# A helical minibinder on a peptidase A2 domain

The starting design is a three-helix minibinder that lays its second and third helices against a peptidase A2 domain-containing protein from candidate division MSBL1.

Target sequence: MDYDKDYFSKKPAPFLEVEISDPKSIQTTSEDAILDSGSFISTIPPHIAEELPLTIRGNPIPIYGELKETVYVCLSFLEFSFYKRIALWKLPKGHAVIGRDILNELKVVLDGKNFNFEIIDC

Starting binder sequence: QREEFRRLAEEAFQALMKAAEERGDRRQYRELSSLKDFVLEDMSGFSDEEIFDMIVAGIIRILSQ

A model of the two together, with the target as the first chain:
């Protein structure tokens, strides 16, 4: 899978499209997500709450000193589906983040020299 | 009552997963297993009605693909 070569500041990053749904609904929407092992939790942009009925539940969590609401979602990409409680967080480009809560269940090979990556079936 | 619901749900998941395995449908098997683990092992804070809705929605999504 190729990196996104136009990502912020022209430093290519591993992106893929994810499908997002509330666990209680069959309605889905798509968003681009960055693979980010530096993030302890996955996130989706708050505008997704305008497109889907979301289960907002649990105590808000602090991210960089600001409390962020959490939601229960099903995140799907390739042949994987993950049911997780994640944060609503607006990033400058409006993308989602796949953090260690999901990445620790996968084997991912990042080939930064060739600007591609691979997610290996576990 | 919740334990009965949990047991019946687990039996239903195992039957669906067995059928997926017999068809060689690894994607469906994995997705059913992920949904099962979520709704049966992490039920704290959800009502039985919410858990039932999650099961129905999840199974529809998984079987419609």
């Amino acid at each position: 899978m190729d990196y996104d070569k136009d990502y912020f500041s022209k430093k290519p990053a591993p992106f893929l499209e994810v499908e997002i749904s509330d666990p209680k609904s069959i309605q889905t929407t798509s968003e681009d997500a960055i693979l980010d092992s530096g993030s302890f939790i996955s996130t989706i942009p708050p505008h997704i709450a305008e497109e889907l009925p979301l289960t907002i539940r649990g105590n808000p969590i602090p991210i960089y000193g600001e409390l962020k609401e959490t939601v229960y979602v099903c995140l799907s990409f390739l042949e994987f589906s993950f049911y997780k409680r994640i944060a609503l967080w607006k990033l400058p480009k409006g993308h989602a983040v796949i953090g260690r809560d999901i990445l620790n269940e996968l084997k991912v090979v990042l080939d930064g020299k060739n600007f591609n990556f691979e997610i290996i079936d576990c | 009552q919740r334990e009965e619901f949990r047991r019946l749900a687990e039996e239903a998941f195992q039957a669906l997963m067995k059928a997926a395995e017999e068809r060689g449908d690894r994607r469906q098997y994995r997705e059913l297993s992920s949904l099962k683990d979520f709704v049966l092992e992490d039920m704290s804070g959800f009502s039985d009605e919410e858990i039932f809705d999650m099961i129905v929605a999840g199974i529809i999504r998984i079987l419609s693909q």

Helix 2 runs along the target strand bearing Ser81 and Tyr83, helix 3 covers the target loop from Pro23 to Ile26, and the turn between the helices meets the target's Arg57 and Tyr72. All structures and binding outcomes here are predictions from modeled complexes, not measurements.

Each mutant is built on and compared with the baseline, the best design so far. Its mutations are carried forward only if it improves on that baseline.

## The aromatic patch and its polar rim

The first mutant combines F46H and R61L. The binder's Phe46, in the turn, rests on the target's Arg57 and Tyr72, while Arg61 in helix 3 lies against target Ile26 and hydrogen-bonds to Tyr83 and the Ser25 backbone. For this pair, the model expects binding to fall sharply. No reliable pose emerges. Leucine cannot make arginine's hydrogen bonds and histidine is more polar than phenylalanine, so either could be responsible.

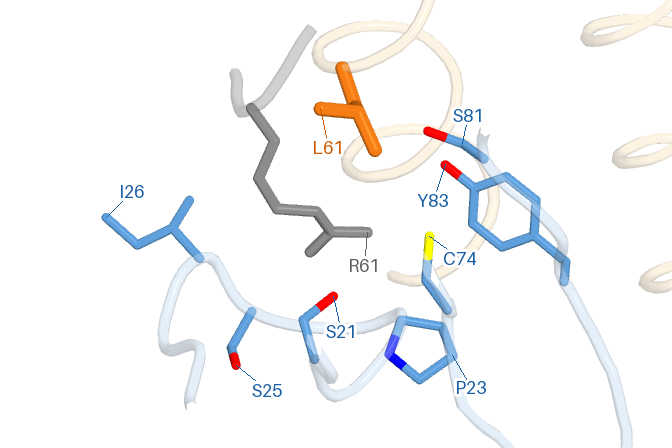
R61L near target Ser25, Ile26 and Tyr83, with the old side chain gray, the new one orange and target residues blue. Each close-up shows one of several predicted models, with close polar atoms joined by dashes; only those that persist from model to model count as bonds in the text.

R30K and G58D come next. In helix 2, the binder's Arg30 forms salt bridges with target Glu79 and Asp121; in helix 3, its Gly58 only grazes target Pro23 and Tyr83. The predicted interface is likely far worse than the baseline's. The model cannot place this mutant with confidence. Lysine keeps the positive charge, whereas aspartate brings bulk and charge to a nonpolar spot, making G58D the likelier cause.

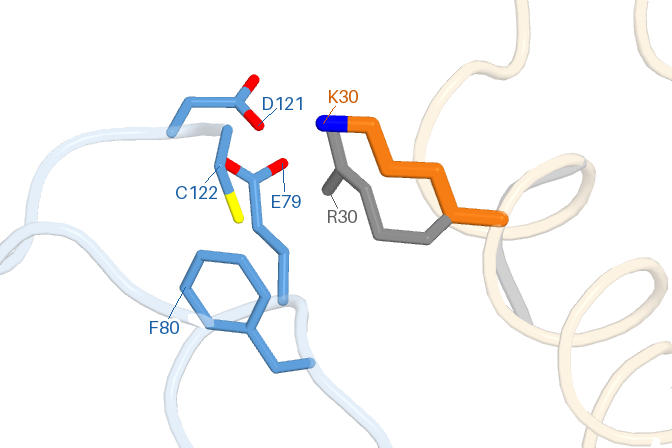
R30K, laid onto the baseline pose, near target Glu79 and Asp121.

F38H is paired with R61G. The binder's Phe38, in helix 2, sits among target Pro23, Tyr72 and Tyr83, and Arg61 again gives up its side chain beside Ser25 and Tyr83. With these mutations, the binder is expected to bind much less tightly. Its position becomes uncertain. Histidine may be too polar for this cluster of rings, and glycine both removes contacts and tends to loosen a helix.

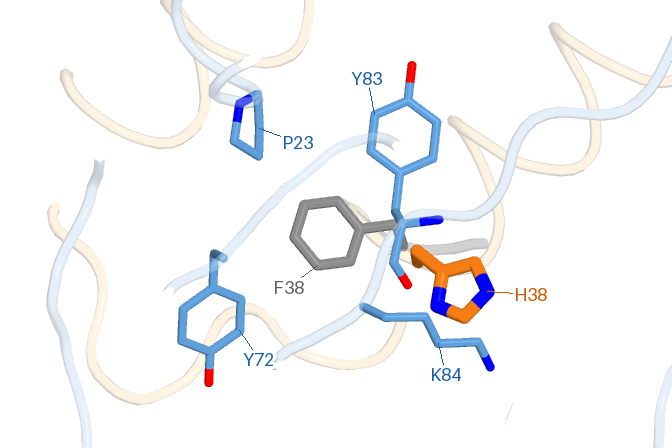
F38H, laid onto the baseline pose, among target Pro23, Tyr72 and Tyr83.

## Helix 1 and the interface face

E22R reverses a charge in helix 1, where the binder's Glu22 has no lasting contact with the target. The model expects binding to hold. Arginine finds no partner either, so this position probably lies too far away to matter, and the baseline stays.

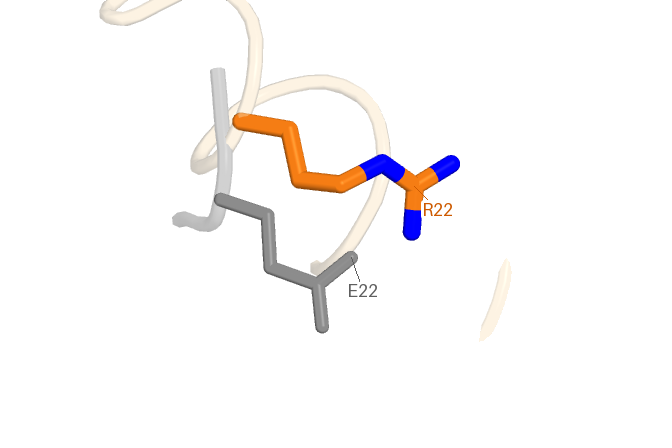
E22R, with no target residue close enough to be drawn.

L35S and F46N alter the binder's Leu35, which leans on target Tyr83 from helix 2, and Phe46, which covers target Arg57 and Tyr72. The modeled interface is likely much poorer than the baseline's. No dependable pose is found. Both replacements are smaller and polar, and presumably leave the tyrosine rings poorly covered.

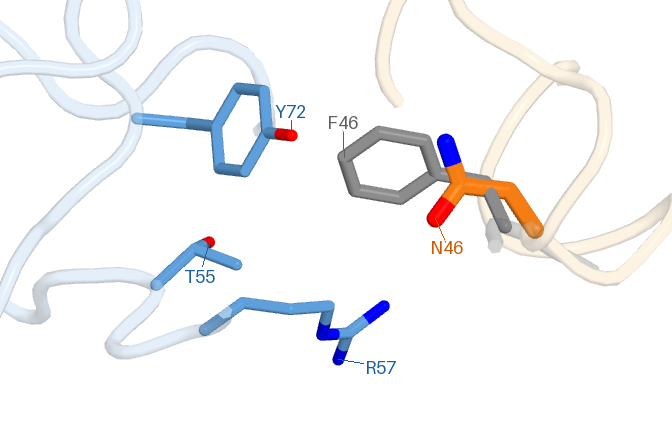
F46N, laid onto the baseline pose, near target Thr55, Arg57 and Tyr72.

## Helix 3 against the Pro23 loop

R27N and A57T change the binder's Arg27, which brushes target Glu79 from helix 2, and Ala57, which fits against target Lys24 and Ser25 from helix 3. This mutant is expected to bind about as tightly as the baseline, and is not kept. Asn27 hydrogen-bonds to the target backbone at Glu79 and Thr57 to the backbone at Lys24, but the binder's Ile60 leaves target Ile26. Gains and losses may cancel.

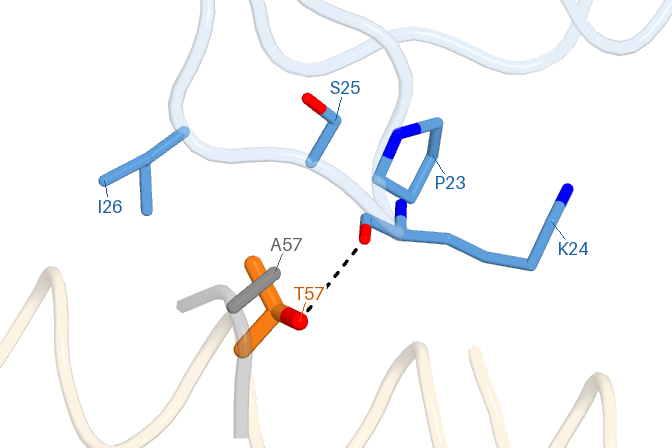
A57T beside target Pro23, Lys24, Ser25 and Ile26.

G58R alone puts a long, charged side chain where the binder's glycine just reaches target Pro23 and Tyr83. The model expects binding to fall. The pose is no longer well defined. As with aspartate, there may simply be too little room here.

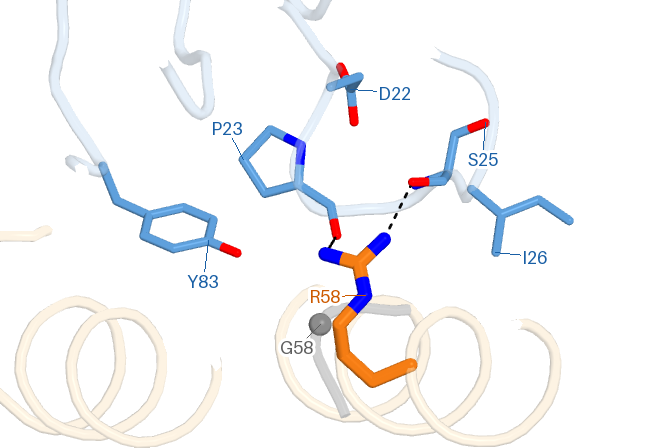
G58R near target Asp22, Pro23, Ser25 and Tyr83.

A57T now appears by itself, replacing the binder's alanine against target Lys24 and Ser25. The predicted interface is likely worse than the baseline's. Threonine again bonds to the Lys24 backbone, and binder Ile60 again loses target Ile26, although Arg61 gains target Ser21 and Cys74. A branched side chain may sit awkwardly in this helix, a cost that R27N perhaps offset earlier.

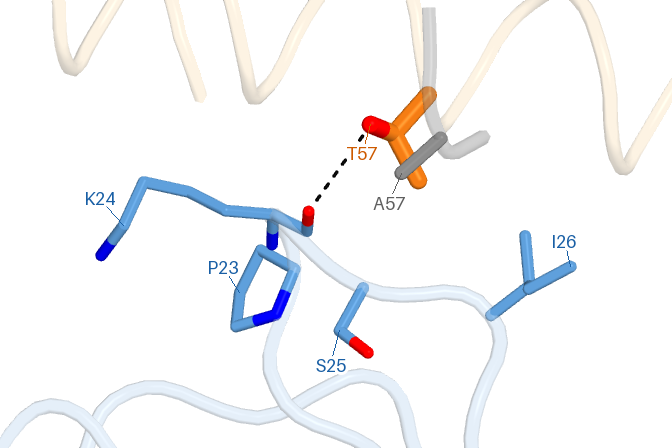
A57T next to target Lys24, Ser25 and Ile26.

## Helix 2 and the turn beside Arg57

S33A and G45E both lie in helix 2. The binder's Ser33 makes no consistent target contact, and Gly45 hydrogen-bonds through its backbone to target Arg57. With this pair, the binder is expected to bind more tightly, and the mutant becomes the baseline. Ala33 stays clear of the target and Glu45 keeps the backbone bond. Binder Arg61 gains target Ser21 and Cys74, but it also did so with A57T, so the contacts explain little. Both new residues favor a helix more than the old ones, which may steady helix 2.

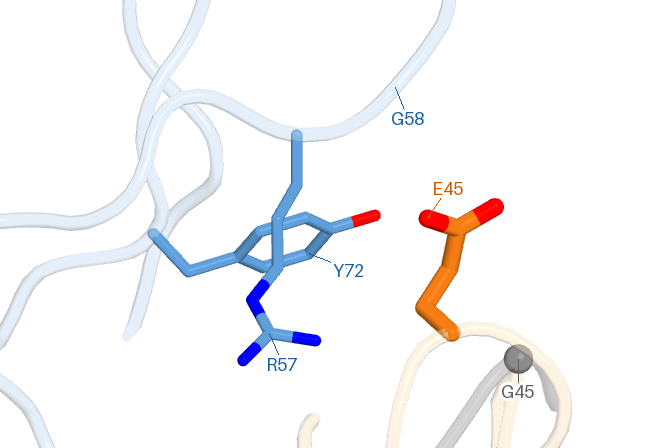
G45E near target Arg57, Gly58 and Tyr72.

E45K and R61A follow. The binder's Glu45 holds the backbone bond to target Arg57, and Arg61 now touches target Cys74 and hydrogen-bonds to Ser21, Tyr83 and the Ser25 backbone. The model expects binding to weaken. Lys45 keeps its bond, but Ala61 only skims target Ile26, and new contacts elsewhere, including binder Asp42 to target Tyr72, do not compensate. Losing arginine's network is a plausible cause, as is placing a positive charge near Arg57.

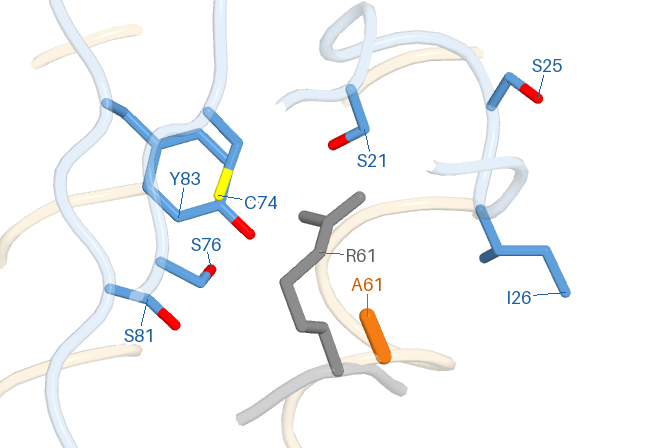
R61A near target Ser21, Ser25, Ile26, Cys74 and Tyr83.

F38W and G58I enlarge the binder's Phe38 and Gly58, both of which adjoin target Pro23 and Tyr83. The modeled interface is likely far worse than the baseline's. The mutant settles into no clear pose. Extra bulk from both helices probably crowds the same patch.

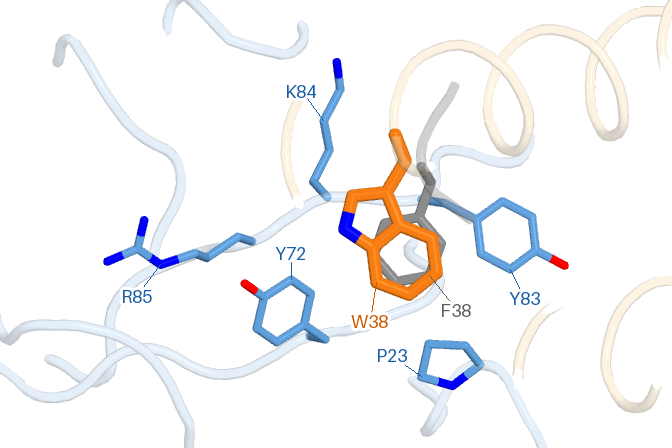
F38W among target Pro23, Tyr72, Tyr83 and Lys84.

F38W returns with F46L, altering the binder rings that contact target Tyr72, with Phe38 also on Pro23 and Tyr83 and Phe46 on Arg57. The binder is expected to bind far less tightly. Again its placement is unreliable. Tryptophan may be too large even with binder Gly58 intact, though leucine could share the blame.

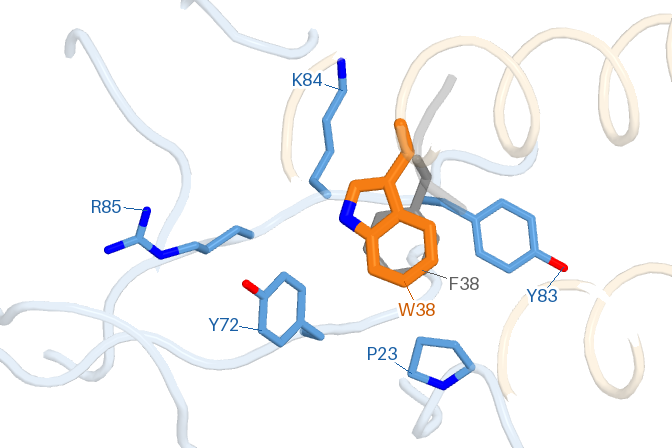
F38W beside target Pro23, Tyr72, Tyr83 and Arg85.

F46L and E50F change two binder residues that meet target Arg57: Phe46 lies against it and Tyr72, while Glu50, in helix 3, forms a salt bridge with it and touches Lys24. The model expects binding to drop. Leu46 hardly reaches Tyr72, Phe50 moves onto target Ile56, and the backbone bond from binder Glu45 disappears. Releasing Arg57 apparently costs more than helix 2 gains in new contacts with target Tyr83.

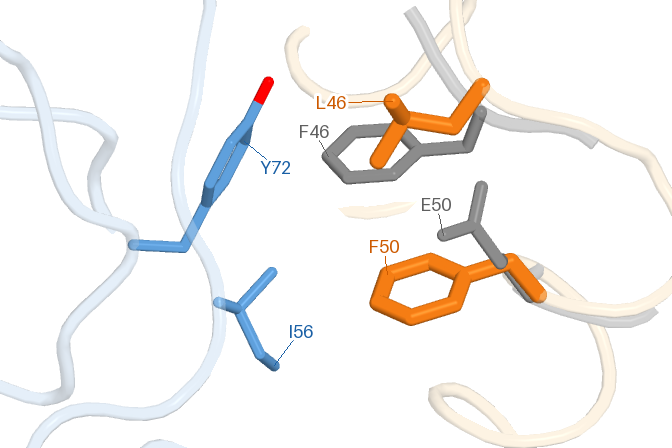
E50F and F46L near target Ile56 and Tyr72, with the old binder laid onto the new pose.

E45D and F46L shorten the binder's Glu45, bonded through its backbone to target Arg57, and replace the neighboring ring on Arg57 and Tyr72. The predicted interface is likely much worse than the baseline's. No trustworthy pose results. Every mutant containing F46L has fared poorly, suggesting that a flat ring suits this spot, but aspartate's weaker helix preference may contribute.

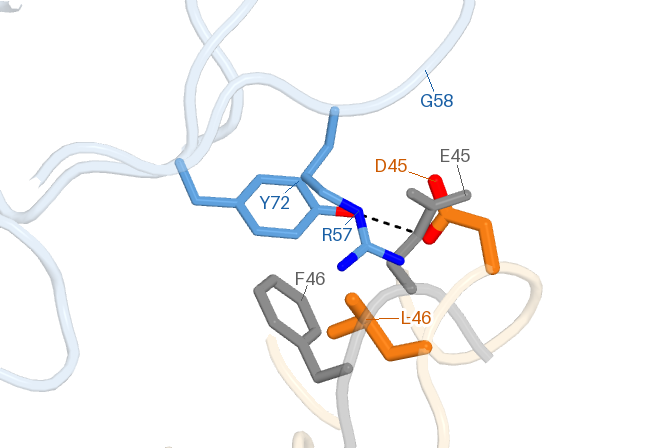
E45D and F46L near target Arg57, Gly58 and Tyr72.

## Around Lys24 and Ser81

R26F and M54H replace the binder's Arg26, in faint contact with target Cys122 from helix 2, and Met54, which rests on target Pro23 and Lys24 from helix 3. The binder is expected to bind about as tightly as before, so the baseline stands. Phe26 has no stable contact and His54 keeps only Lys24. Helix 3 loses some hold on the target loop while helix 2 gains on Tyr83, possibly an even trade.

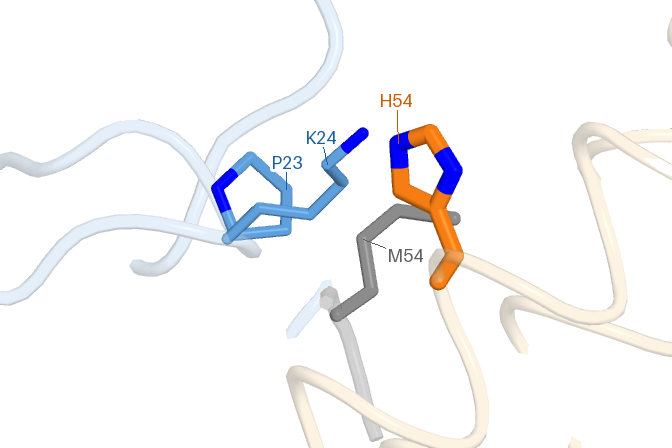
M54H beside target Pro23 and Lys24.

E50W and R61V remove the binder's salt bridge to target Arg57 and its hydrogen bonds from Arg61 to Ser21, Ser25 and Tyr83. The model expects binding to fall steeply. It finds no convincing pose. Neither hydrophobic replacement can reproduce those interactions, so helix 3 probably loses an anchor at each end.

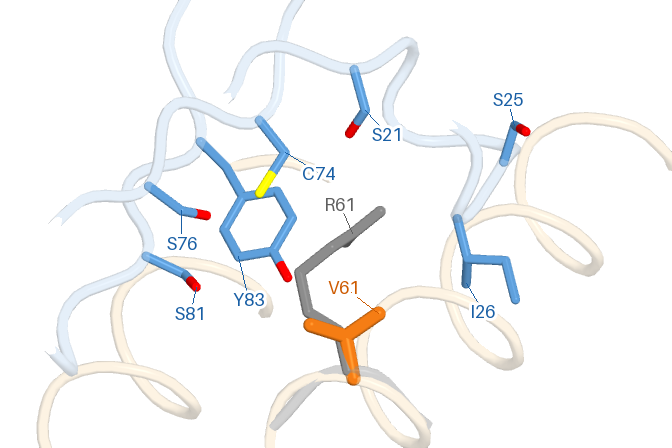
R61V, laid onto the baseline pose, near target Ser21, Ser25, Cys74 and Tyr83.

E31N and M54Y alter the binder's Glu31, which lies on target Ser81 and bonds to its backbone, and Met54, on target Pro23 and Lys24. The modeled interface is likely on a par with the baseline's, and neither mutation is retained. Asn31 preserves the Ser81 contacts. Tyr54 keeps methionine's partners and adds a hydrogen bond to target Thr55, while nearby binder residues lose Lys24 and Ser25. Both positions seem accommodating.

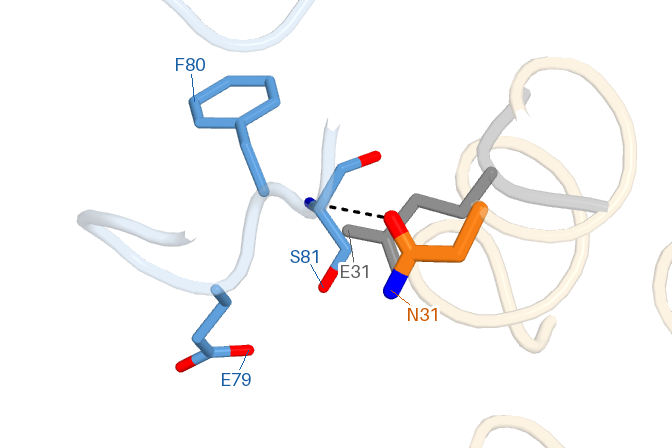
E31N near target Glu79, Phe80 and Ser81.

## The charged edges and the Tyr83 patch

R30K and D53E both conserve charge. In this baseline the binder's Arg30 pairs with target Asp121, and Asp53, in helix 3, lies against target Lys24. With these mutations, the binder is expected to bind more tightly, and both enter the baseline. Each keeps its contact, and binder Glu45 gains a hydrogen bond to target Tyr72. Glutamate's reach and helix preference may help, but neither mutation can be credited alone. The acceptance of lysine here casts further suspicion on G58D in the earlier pairing.

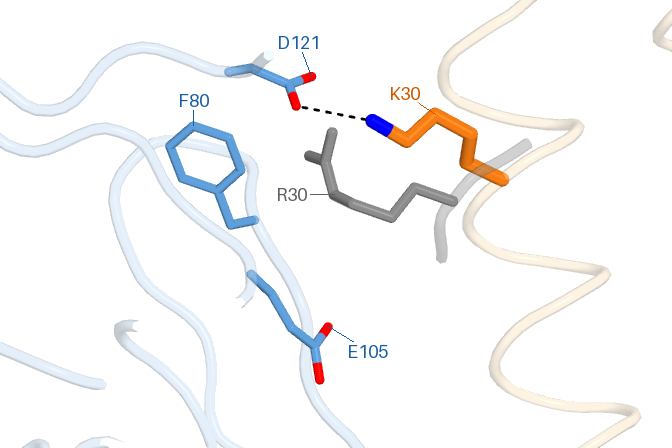
R30K near target Phe80, Glu105 and Asp121.

F38M swaps the binder's ring among target Pro23, Tyr72 and Tyr83 for a flexible, nonpolar chain. The model expects binding to rise greatly, making this the new baseline. Met38 keeps those partners and adds target Lys84. Binder Ser34 gains a hydrogen bond to the Tyr83 backbone and Glu31 settles on Ser81, though Glu45 loses its bond to Tyr72. Methionine probably molds to the patch better than the rigid rings of phenylalanine, histidine or tryptophan, letting helix 2 sit snugly along the strand.

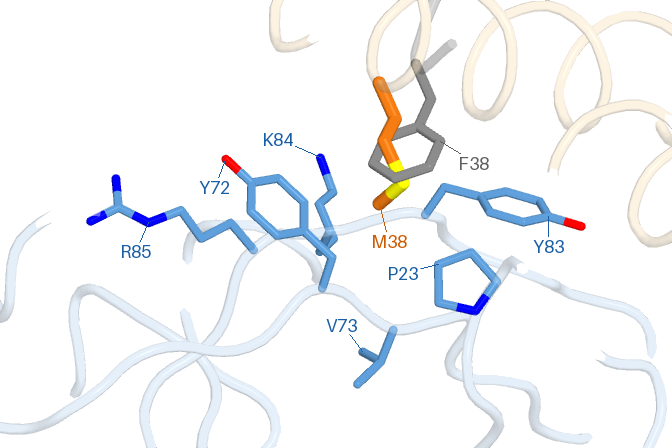
F38M among target Pro23, Tyr72, Tyr83 and Lys84.

## The whole interface

The best design carries R30K, S33A, F38M, G45E and D53E. It is predicted to bind far better than the starting design, with a confidently modeled interface.

Final binder sequence: QREEFRRLAEEAFQALMKAAEERGDRRQYKELASLKDMVLEDMSEFSDEEIFEMIVAGIIRILSQ

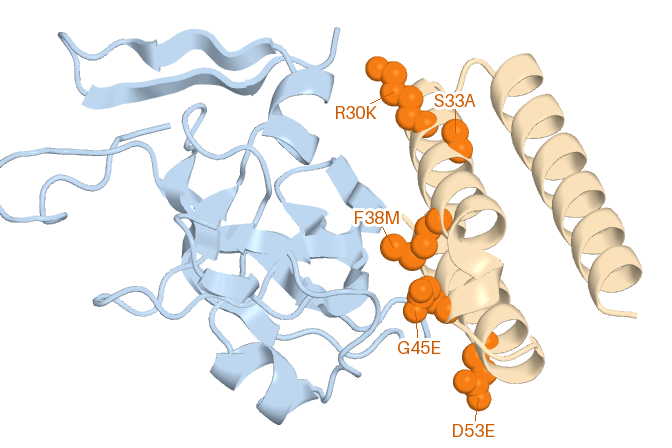
The final complex, with the target pale blue, the binder pale orange and side chains that differ from the start as orange spheres.

The predictions favor a nonpolar, adaptable center over the target's Pro23, Tyr72 and Tyr83. Methionine at binder position 38 is the only gain isolated by a single mutation, and Leu35 accompanies it on Tyr83. Nearby, they favor small residues, with Ala57 and Gly58 facing the target's loop.

Around that center, they favor keeping the binder's Phe46 and Glu50 on target Arg57, and Arg61 bonded to target Ser21, Ser25 and Tyr83, although these residues were only ever changed alongside others. The favored binder also offers Lys30 to target Asp121, Glu53 to Lys24, and polar side chains at 31 and 34 to the backbone of the Ser81 strand, with helix-forming residues at 33 and 45. Binder positions 22, 26, 31 and 54 appear tolerant of change.

The predictions argue against added bulk at binder positions 57 and 58, histidine or tryptophan at 38, loss of the phenyl ring at 46, and uncharged replacements at 50 and 61.